Nanobody variants against a mannose-6-phosphate isomerase

The target is mannose-6-phosphate isomerase from Candidatus Peregrinibacteria, possibly a single domain of it. The site spans beta strands, part of a helix and several loops, including the N-terminal segment.

Target sequence: MFPVLTNKAMKLRIEEAVAVLKEPWSPVEIGWFNDQVIRLALFRGEYHWHIHEREDEAFLVHNGKLTIQLRDRENIVLHAGEMGVVPKGTEHCPKCEKDTYVLMIEPATLQSEGDR

Starting nanobody (VHH): EVQLVESGGGLVQAGGSLRLFCAASGFTVSNFTTSWLRQAPGKRREWVALILPNGNTYYADSVKDRFTISRDNAKNTVSLQMNSLKPEDTAIYFCARHATILFYDPDSFRDYWGQGTQVTVSS

Predicted starting complex, target first:
């Protein structure tokens, strides 16, 4: 039992966290603050096009290279240590050529598969 | 083993109230984000409400001010109080536990869902 995690300042080493991720596109929560959540996921290949009507979404690349394809706009390319924000209402599709580990900082209400 | 079991569904008239329960076993419910989702016939599953480990709660616009999610740590349950029910609230309601890696327990690294409980609101 881990009875006190929600009431204490917490530290997580991202390198240790990524080592337990086995399935791509399967985000896990690694932190909660205010109405936001920090999710961590392994990205592999190309996701599907989707939209978050009510939420902005920040992407931070821990390791690898992420291309965020945007509908009718120039793609955002993020290398390790880089971050970008996809504003609410912007249709997008993440893709990568190699396994890429990504943190997402976003409202707790955001549905990872999209609103449609 | 991790298990979520929904109960409390049924038939109710428009304007009525119903309380759903999600009984959790194999994990401590207050250590995870728990959400309620629903799926109406012919529609995609939609998010309804969630409660974070810190106790904060959030709701879809369609249910805000009518539904209340809460957690009973002593009973290891999450519940959804549904008031002022409308025919469009008719759906199968599921509770879900969100994956986290903060506990270093492999059973926490995946999402879990219950089997669902039917709510039918007659006009």
């Amino acid at each position: 039992m881990f009875p006190v995690l929600t009431n204490k300042a917490m530290k997580l080493r991202i390198e240790e966290a990524v080592a337990v991720l086995k399935e791509p596109w399967s985000p896990v929560e690694i932190g909660w603050f205010n109405d936001q959540v920090i999710r961590l996921a392994l990205f592999r290949g190309e996701y599907h096009w989707h939209i978050h009507e009510r939420e902005d979404e920040a992407f931070l690349v821990h390791n690898g290279k992420l291309t965020i394809q945007l509908r009718d706009r120039e793609n955002i390319v993020l290398h390790a240590g880089e971050m970008g924000v996809v504003p609410k209402g912007t249709e997008h599709c993440p893709k990568c050529e190699k396994d890429t580990y990504v943190l997402m900082i976003e409202p707790a209400t955001l549905q990872s598969e999209g609103d449609r | 083993e991790v298990q979520l079991v929904e109960s409390g569904g049924g038939l109710v008239q428009a304007g009525g109230s119903l309380r759903l329960f999600c009984a959790a076993s194999g994990f401590t419910v207050s250590n995870f984000t728990t959400s309620w989702l629903r799926q109406a016939p012919g529609k995609r599953r939609e998010w309804v409400a969630l409660i974070l480990p810190n106790g904060n709660t959030y709701y879809a616009d369609s249910v805000k001010d009518r539904f209340t999610i809460s957690r009973d740590n002593a009973k290891n349950t999450v519940s959804l109080q549904m008031n002022s029910l409308k025919p469009e609230d008719t759906a199968i309601y599921f509770c879900a536990r969100h994956a986290t890696i903060l506990f270093y327990d492999p059973d926490s690294f995946r999402d879990y869902w219950g089997q669902g409980t039917q709510v039918t609101v007659s006009s």

Numbering is sequential along each chain and follows no antibody scheme. All structures here are computed, so every effect on binding is a prediction and not a measurement.

In the starting model, the binder's CDR3 runs along target strand residues V28 to W32 and reaches the helix at A17 and V20. Binder T33 in CDR1 hydrogen-bonds to target E29 and W32, while CDR2 meets the target loops carrying N34, D35, A108 and T109.

The first candidate, L52I+I101V, is a better predicted binder than the start. In CDR2, residue 52 shifts from target A108 to W32. In CDR3, the smaller valine keeps target A17, V20 and V28 but gives up I30. Hydrogen bonds also appear from binder N54 to the target N34 backbone, and from binder N56 and Y58 to target D35. CDR2 may be seated better, though neither substitution can be credited alone. Both carry forward as the running best.

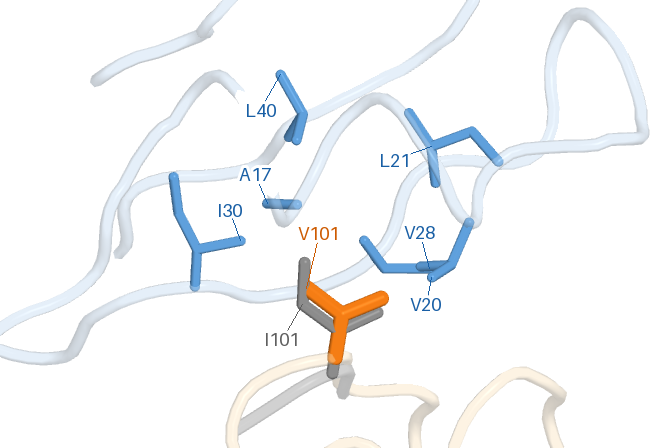
I101V is shown with the old side chain in gray, the new one in orange, and target residues including A17, V20, V28 and I30 in blue. Throughout, dashed lines are the polar contacts of just the one model drawn; the text follows the consensus of the predictions, so the two can differ.

T33V+F103Y ranks far worse than the running best, and the binder cannot be placed reliably. Valine matches threonine's shape but lacks the hydroxyl that bonds to target E29 and W32. In CDR3, tyrosine adds a hydroxyl where F103 meets the nonpolar target residues P3 and L5. Either change in polarity could be responsible.

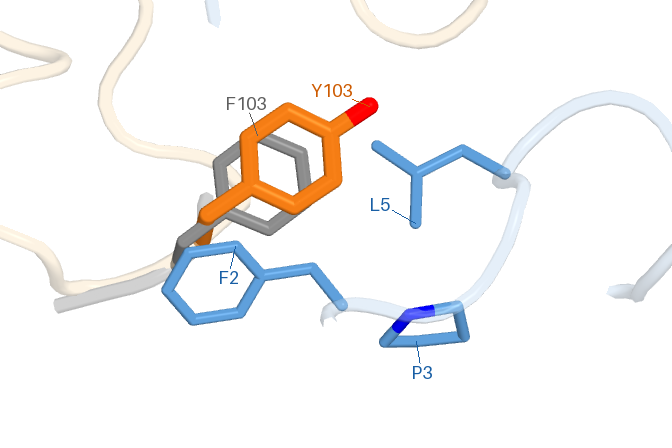
F103Y is shown beside target F2, P3 and L5.

H98D+F109L is predicted to bind far worse and yields no dependable complex. In CDR3, H98 lies against target E29 and hydrogen-bonds to it, while F109 covers target V20. Aspartate would put a negative charge beside the glutamate, a plausible source of repulsion, and leucine offers the helix less surface.

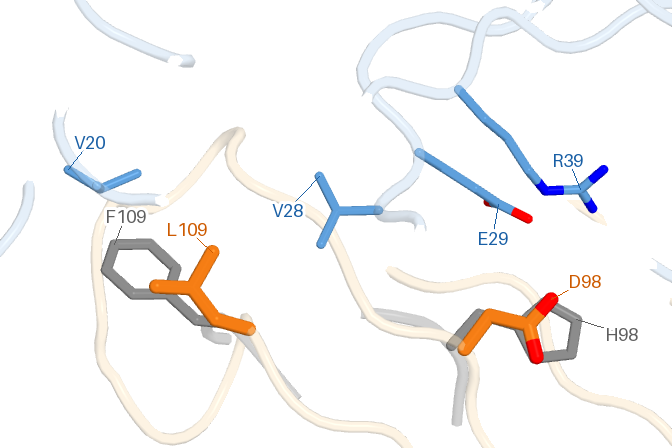
H98D+F109L is shown with target V20, V28, E29 and R39.

A99Y+T100K is computed to be strongly unfavorable, leaving the binding mode unresolved. Binder A99 touches target V28 and pairs backbone to backbone with E29. Binder T100 also bonds to the E29 backbone and rests against target W32. Large side chains probably cannot fit where the chains run this close.

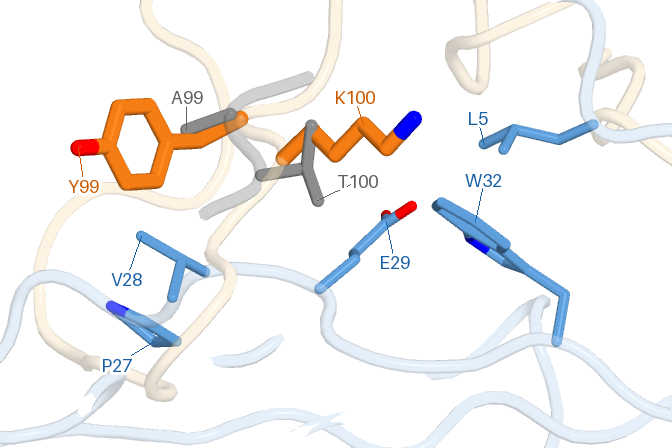
A99Y+T100K is laid onto the earlier design's pose, near target P27, V28, E29 and W32.

T28Y+T33K is a much poorer predicted binder, with no trustworthy placement. In CDR1, tyrosine adds bulk where T28 touches target F2. Lysine might seem a good partner for target E29, but it is probably too long to reproduce threonine's hydrogen bonds to E29 and W32. The two effects are not separated.

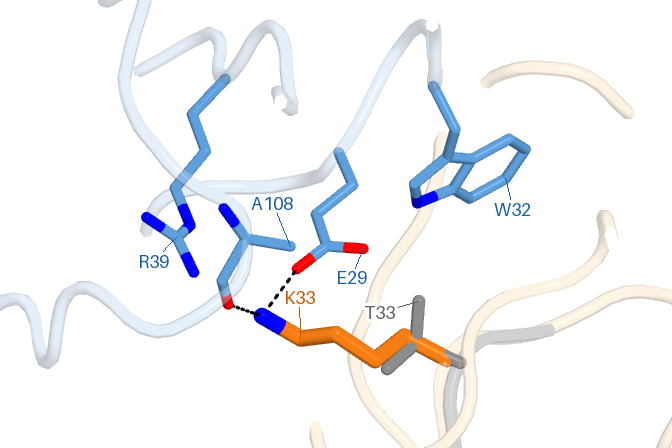
T33K is shown among target E29, W32, R39 and A108.

With F109L alone, the modelled interface deteriorates. Leucine still reaches target V20, and contacts form between binder V101 and target I30 and between binder Y104 and target V20. However, the hydrogen bonds that binder N54, N56 and Y58 gained in the first candidate disappear, suggesting that the ring helps set the whole binder's orientation. The penalty is milder than for H98D+F109L, which implies that H98D does harm of its own in that pair.

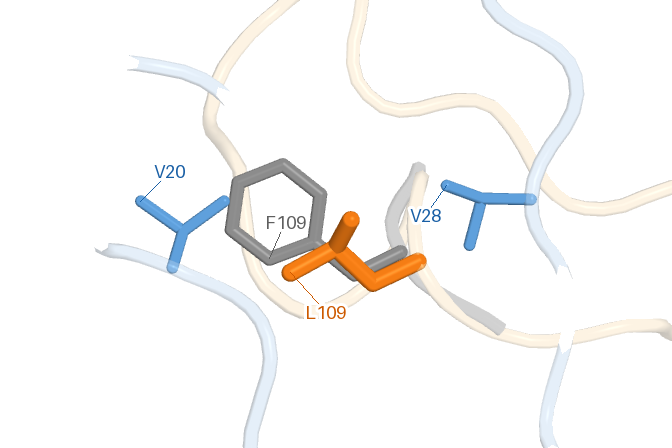
F109L is shown next to target V20 and V28.

P53W+A99Q ranks far worse, and its docking is too uncertain to interpret. Binder P53 in CDR2 sits against target W32, and A99 against target V28. Both are compact residues replaced by much larger ones, so crowding at either site is a reasonable explanation.

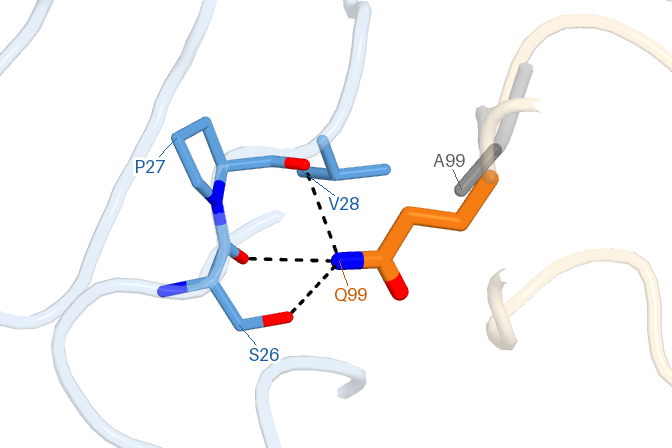
A99Q is shown alongside target S26, P27 and V28.

F27G is predicted to bind better and joins the running best. This CDR1 phenylalanine only grazes target F2, and glycine makes no consistent contact. Binder N31 also loses target L5, and binder F103 loses target P3. The contacts do not explain the gain, although glycine may let the loop adopt a more suitable shape.

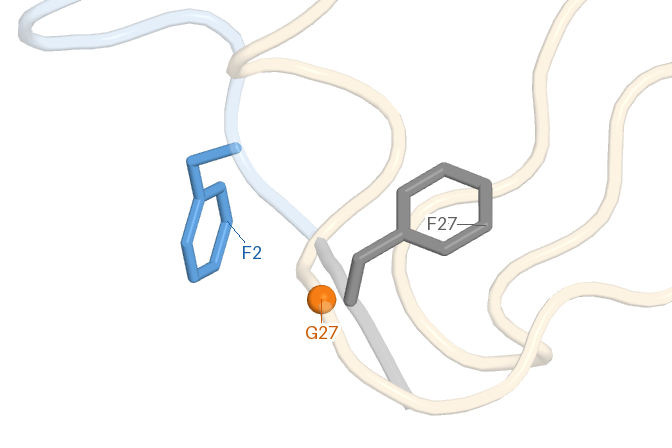
F27G is shown near target F2.

T33V+V101I is a far poorer predicted binder and has no well-defined position on the target. Valine at 33 again removes the hydroxyl serving target E29 and W32. Isoleucine enlarges the side chain facing target A17, V20 and V28, but the starting design accommodates it, making T33V the likelier cause.

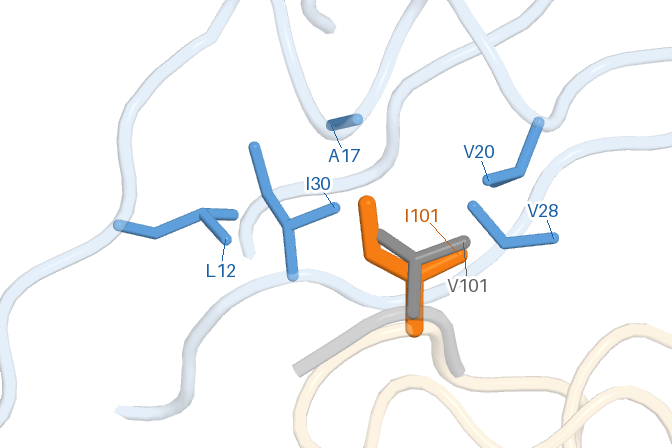
V101I is shown with target L12, A17, V20, V28 and I30.

For A99E+T100N, predicted binding is far worse, and no credible arrangement emerges. Glutamate brings bulk and negative charge toward target V28 and E29. Asparagine remains polar but lacks threonine's branched shape, which may be what lets T100 reach both the target E29 backbone and W32.

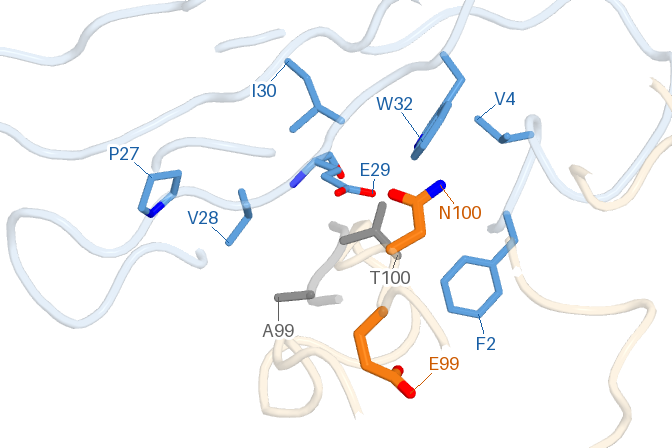
A99E+T100N is shown along target P27, V28, E29, I30 and W32.

Y58T+A99V is computed to be highly unfavorable, with the binder's placement left uncertain. Binder Y58 spans target D35, A108 and T109 and hydrogen-bonds to D35, a reach that threonine is unlikely to match. Even valine may also be too large at 99 for the backbone pairing with target E29.

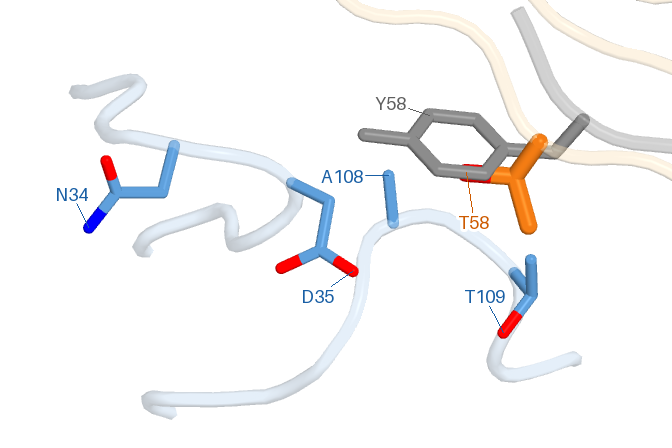
Y58T is shown facing target N34, D35, A108 and T109.

With T28P+Y58F, the modelled interface improves, and both substitutions enter the running best. Proline touches target F2, whereas T28 has no stable contact in the G27 background. Phenylalanine loses the hydrogen bond to target D35 but keeps the ring against D35, A108 and T109, while binder I52 loses a contact with target A108. The hydroxyl at 58 appears dispensable, though the gain could come from either substitution.

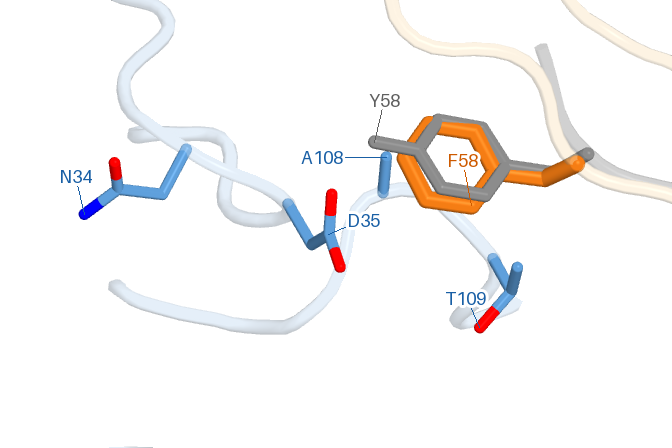
Y58F is shown beside target N34, D35, A108 and T109.

L102F+F109L ranks far worse and gives no reliable model of the complex. Binder L102 in CDR3 fits against target L12 and W32, where a rigid ring may be too large. F109L, facing target V20, is unfavorable alone in an earlier background, and the larger drop here suggests an added cost from L102F.

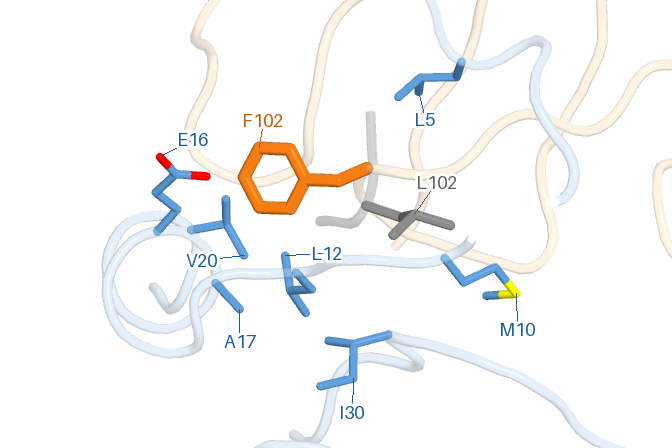
L102F is shown among target residues including L5, M10, L12 and I30.

F58N is a poorer predicted binder. Asparagine retains target T109 but no longer covers D35 or A108. Binder R44 gains a hydrogen bond to the target D115 backbone and binder L50 reaches target T109, apparently without compensating. This single substitution suggests that these target loops favor a broad ring over a small polar group.

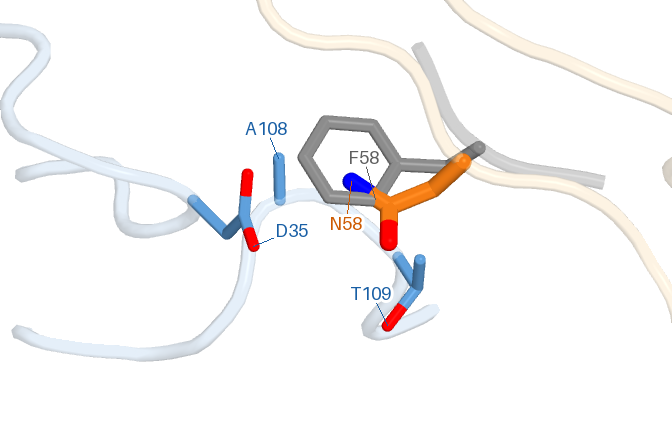
F58N is shown with target D35, A108 and T109.

T100V+S108V is predicted to bind worse. Valine at 100 lies against target E29 and W32 but loses threonine's hydrogen bond to the E29 backbone, which now pairs with binder V101. In CDR3, S108 has no stable contact, whereas V108 meets target V20 and binder V101 and F109 both lose it. Binder R44 also approaches the like-charged target R116. The missing hydroxyl, competition for V20 and charge repulsion could each contribute.

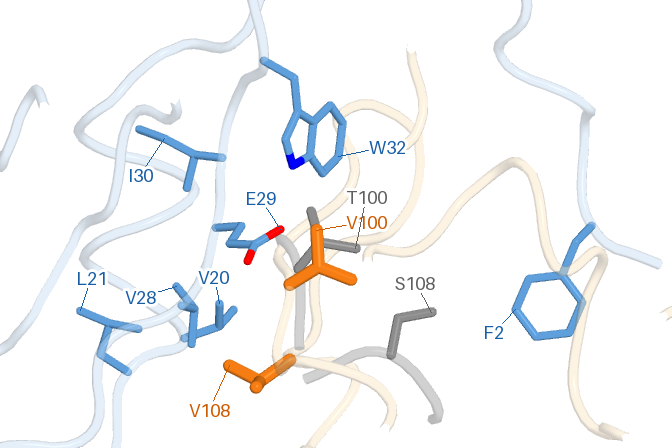
T100V+S108V is shown with target residues including V20, V28, E29 and W32.

T33N+F58Y ranks far worse, and the binder finds no convincing position. Tyrosine at 58 fits against target D35, A108 and T109 in earlier designs, so suspicion falls mainly on T33N. Asparagine can form hydrogen bonds, but its longer, planar side chain may not meet target E29 and W32 with threonine's geometry.

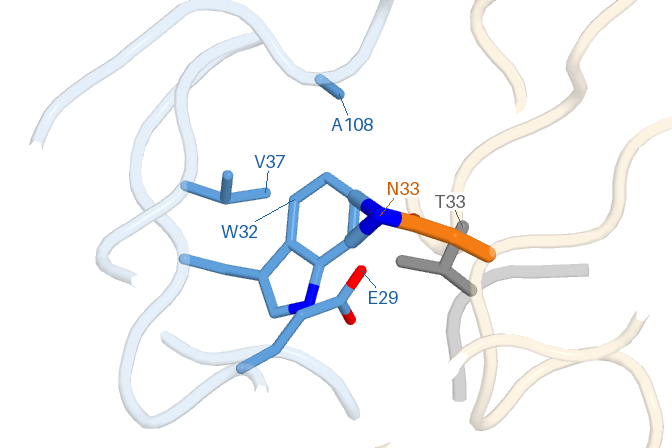
T33N is shown near target E29, W32, V37 and A108.

The best design overall carries F27G+T28P+L52I+Y58F+I101V. It ranks far better than the start, and its interface is predicted with moderate confidence.

Final sequence: EVQLVESGGGLVQAGGSLRLFCAASGGPVSNFTTSWLRQAPGKRREWVALIIPNGNTFYADSVKDRFTISRDNAKNTVSLQMNSLKPEDTAIYFCARHATVLFYDPDSFRDYWGQGTQVTVSS

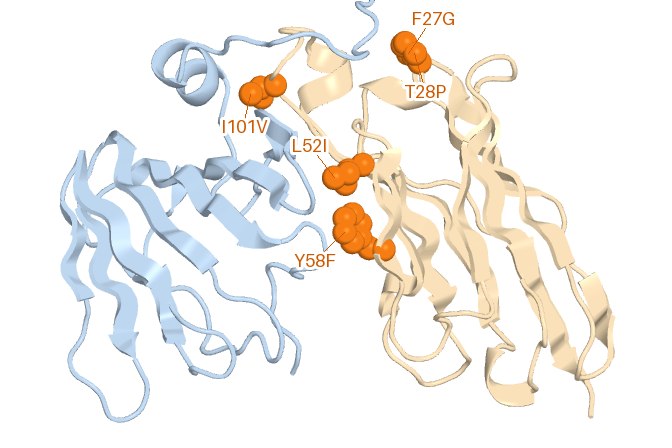
The whole final complex shows the target in pale blue, the binder in pale orange and the side chains that differ from the start as orange spheres.

The predictions favor a binder that fits closely around target E29 and W32. That means threonine at binder positions 33 and 100 for short-range hydrogen bonds, histidine at 98 as a partner for E29, and alanine at 99 where the backbones pair. Every candidate that alters these positions ranks worse, although each carries two substitutions, so the individual preferences are inferred.

Around this center, the models favor well-sized nonpolar side chains: binder V101 and F109 against the target helix, L102 against target L12 and W32, and I52 and P53 against target W32. Binder position 58 is best served by an aromatic ring across target D35, A108 and T109, with no apparent need for a hydroxyl. Glycine at 27 and proline at 28 suit CDR1 near target F2. Binder N54 and N56 bond to the target loop at N34 and D35, framework W47 meets target T109 and Q111, and framework D61 forms a salt bridge with target R54, but no candidate varies these. The predictions argue against bulk at binder positions 53, 99, 100 or 102, negative charge beside target E29, replacing either central threonine, and giving up the rings at 58 and 109.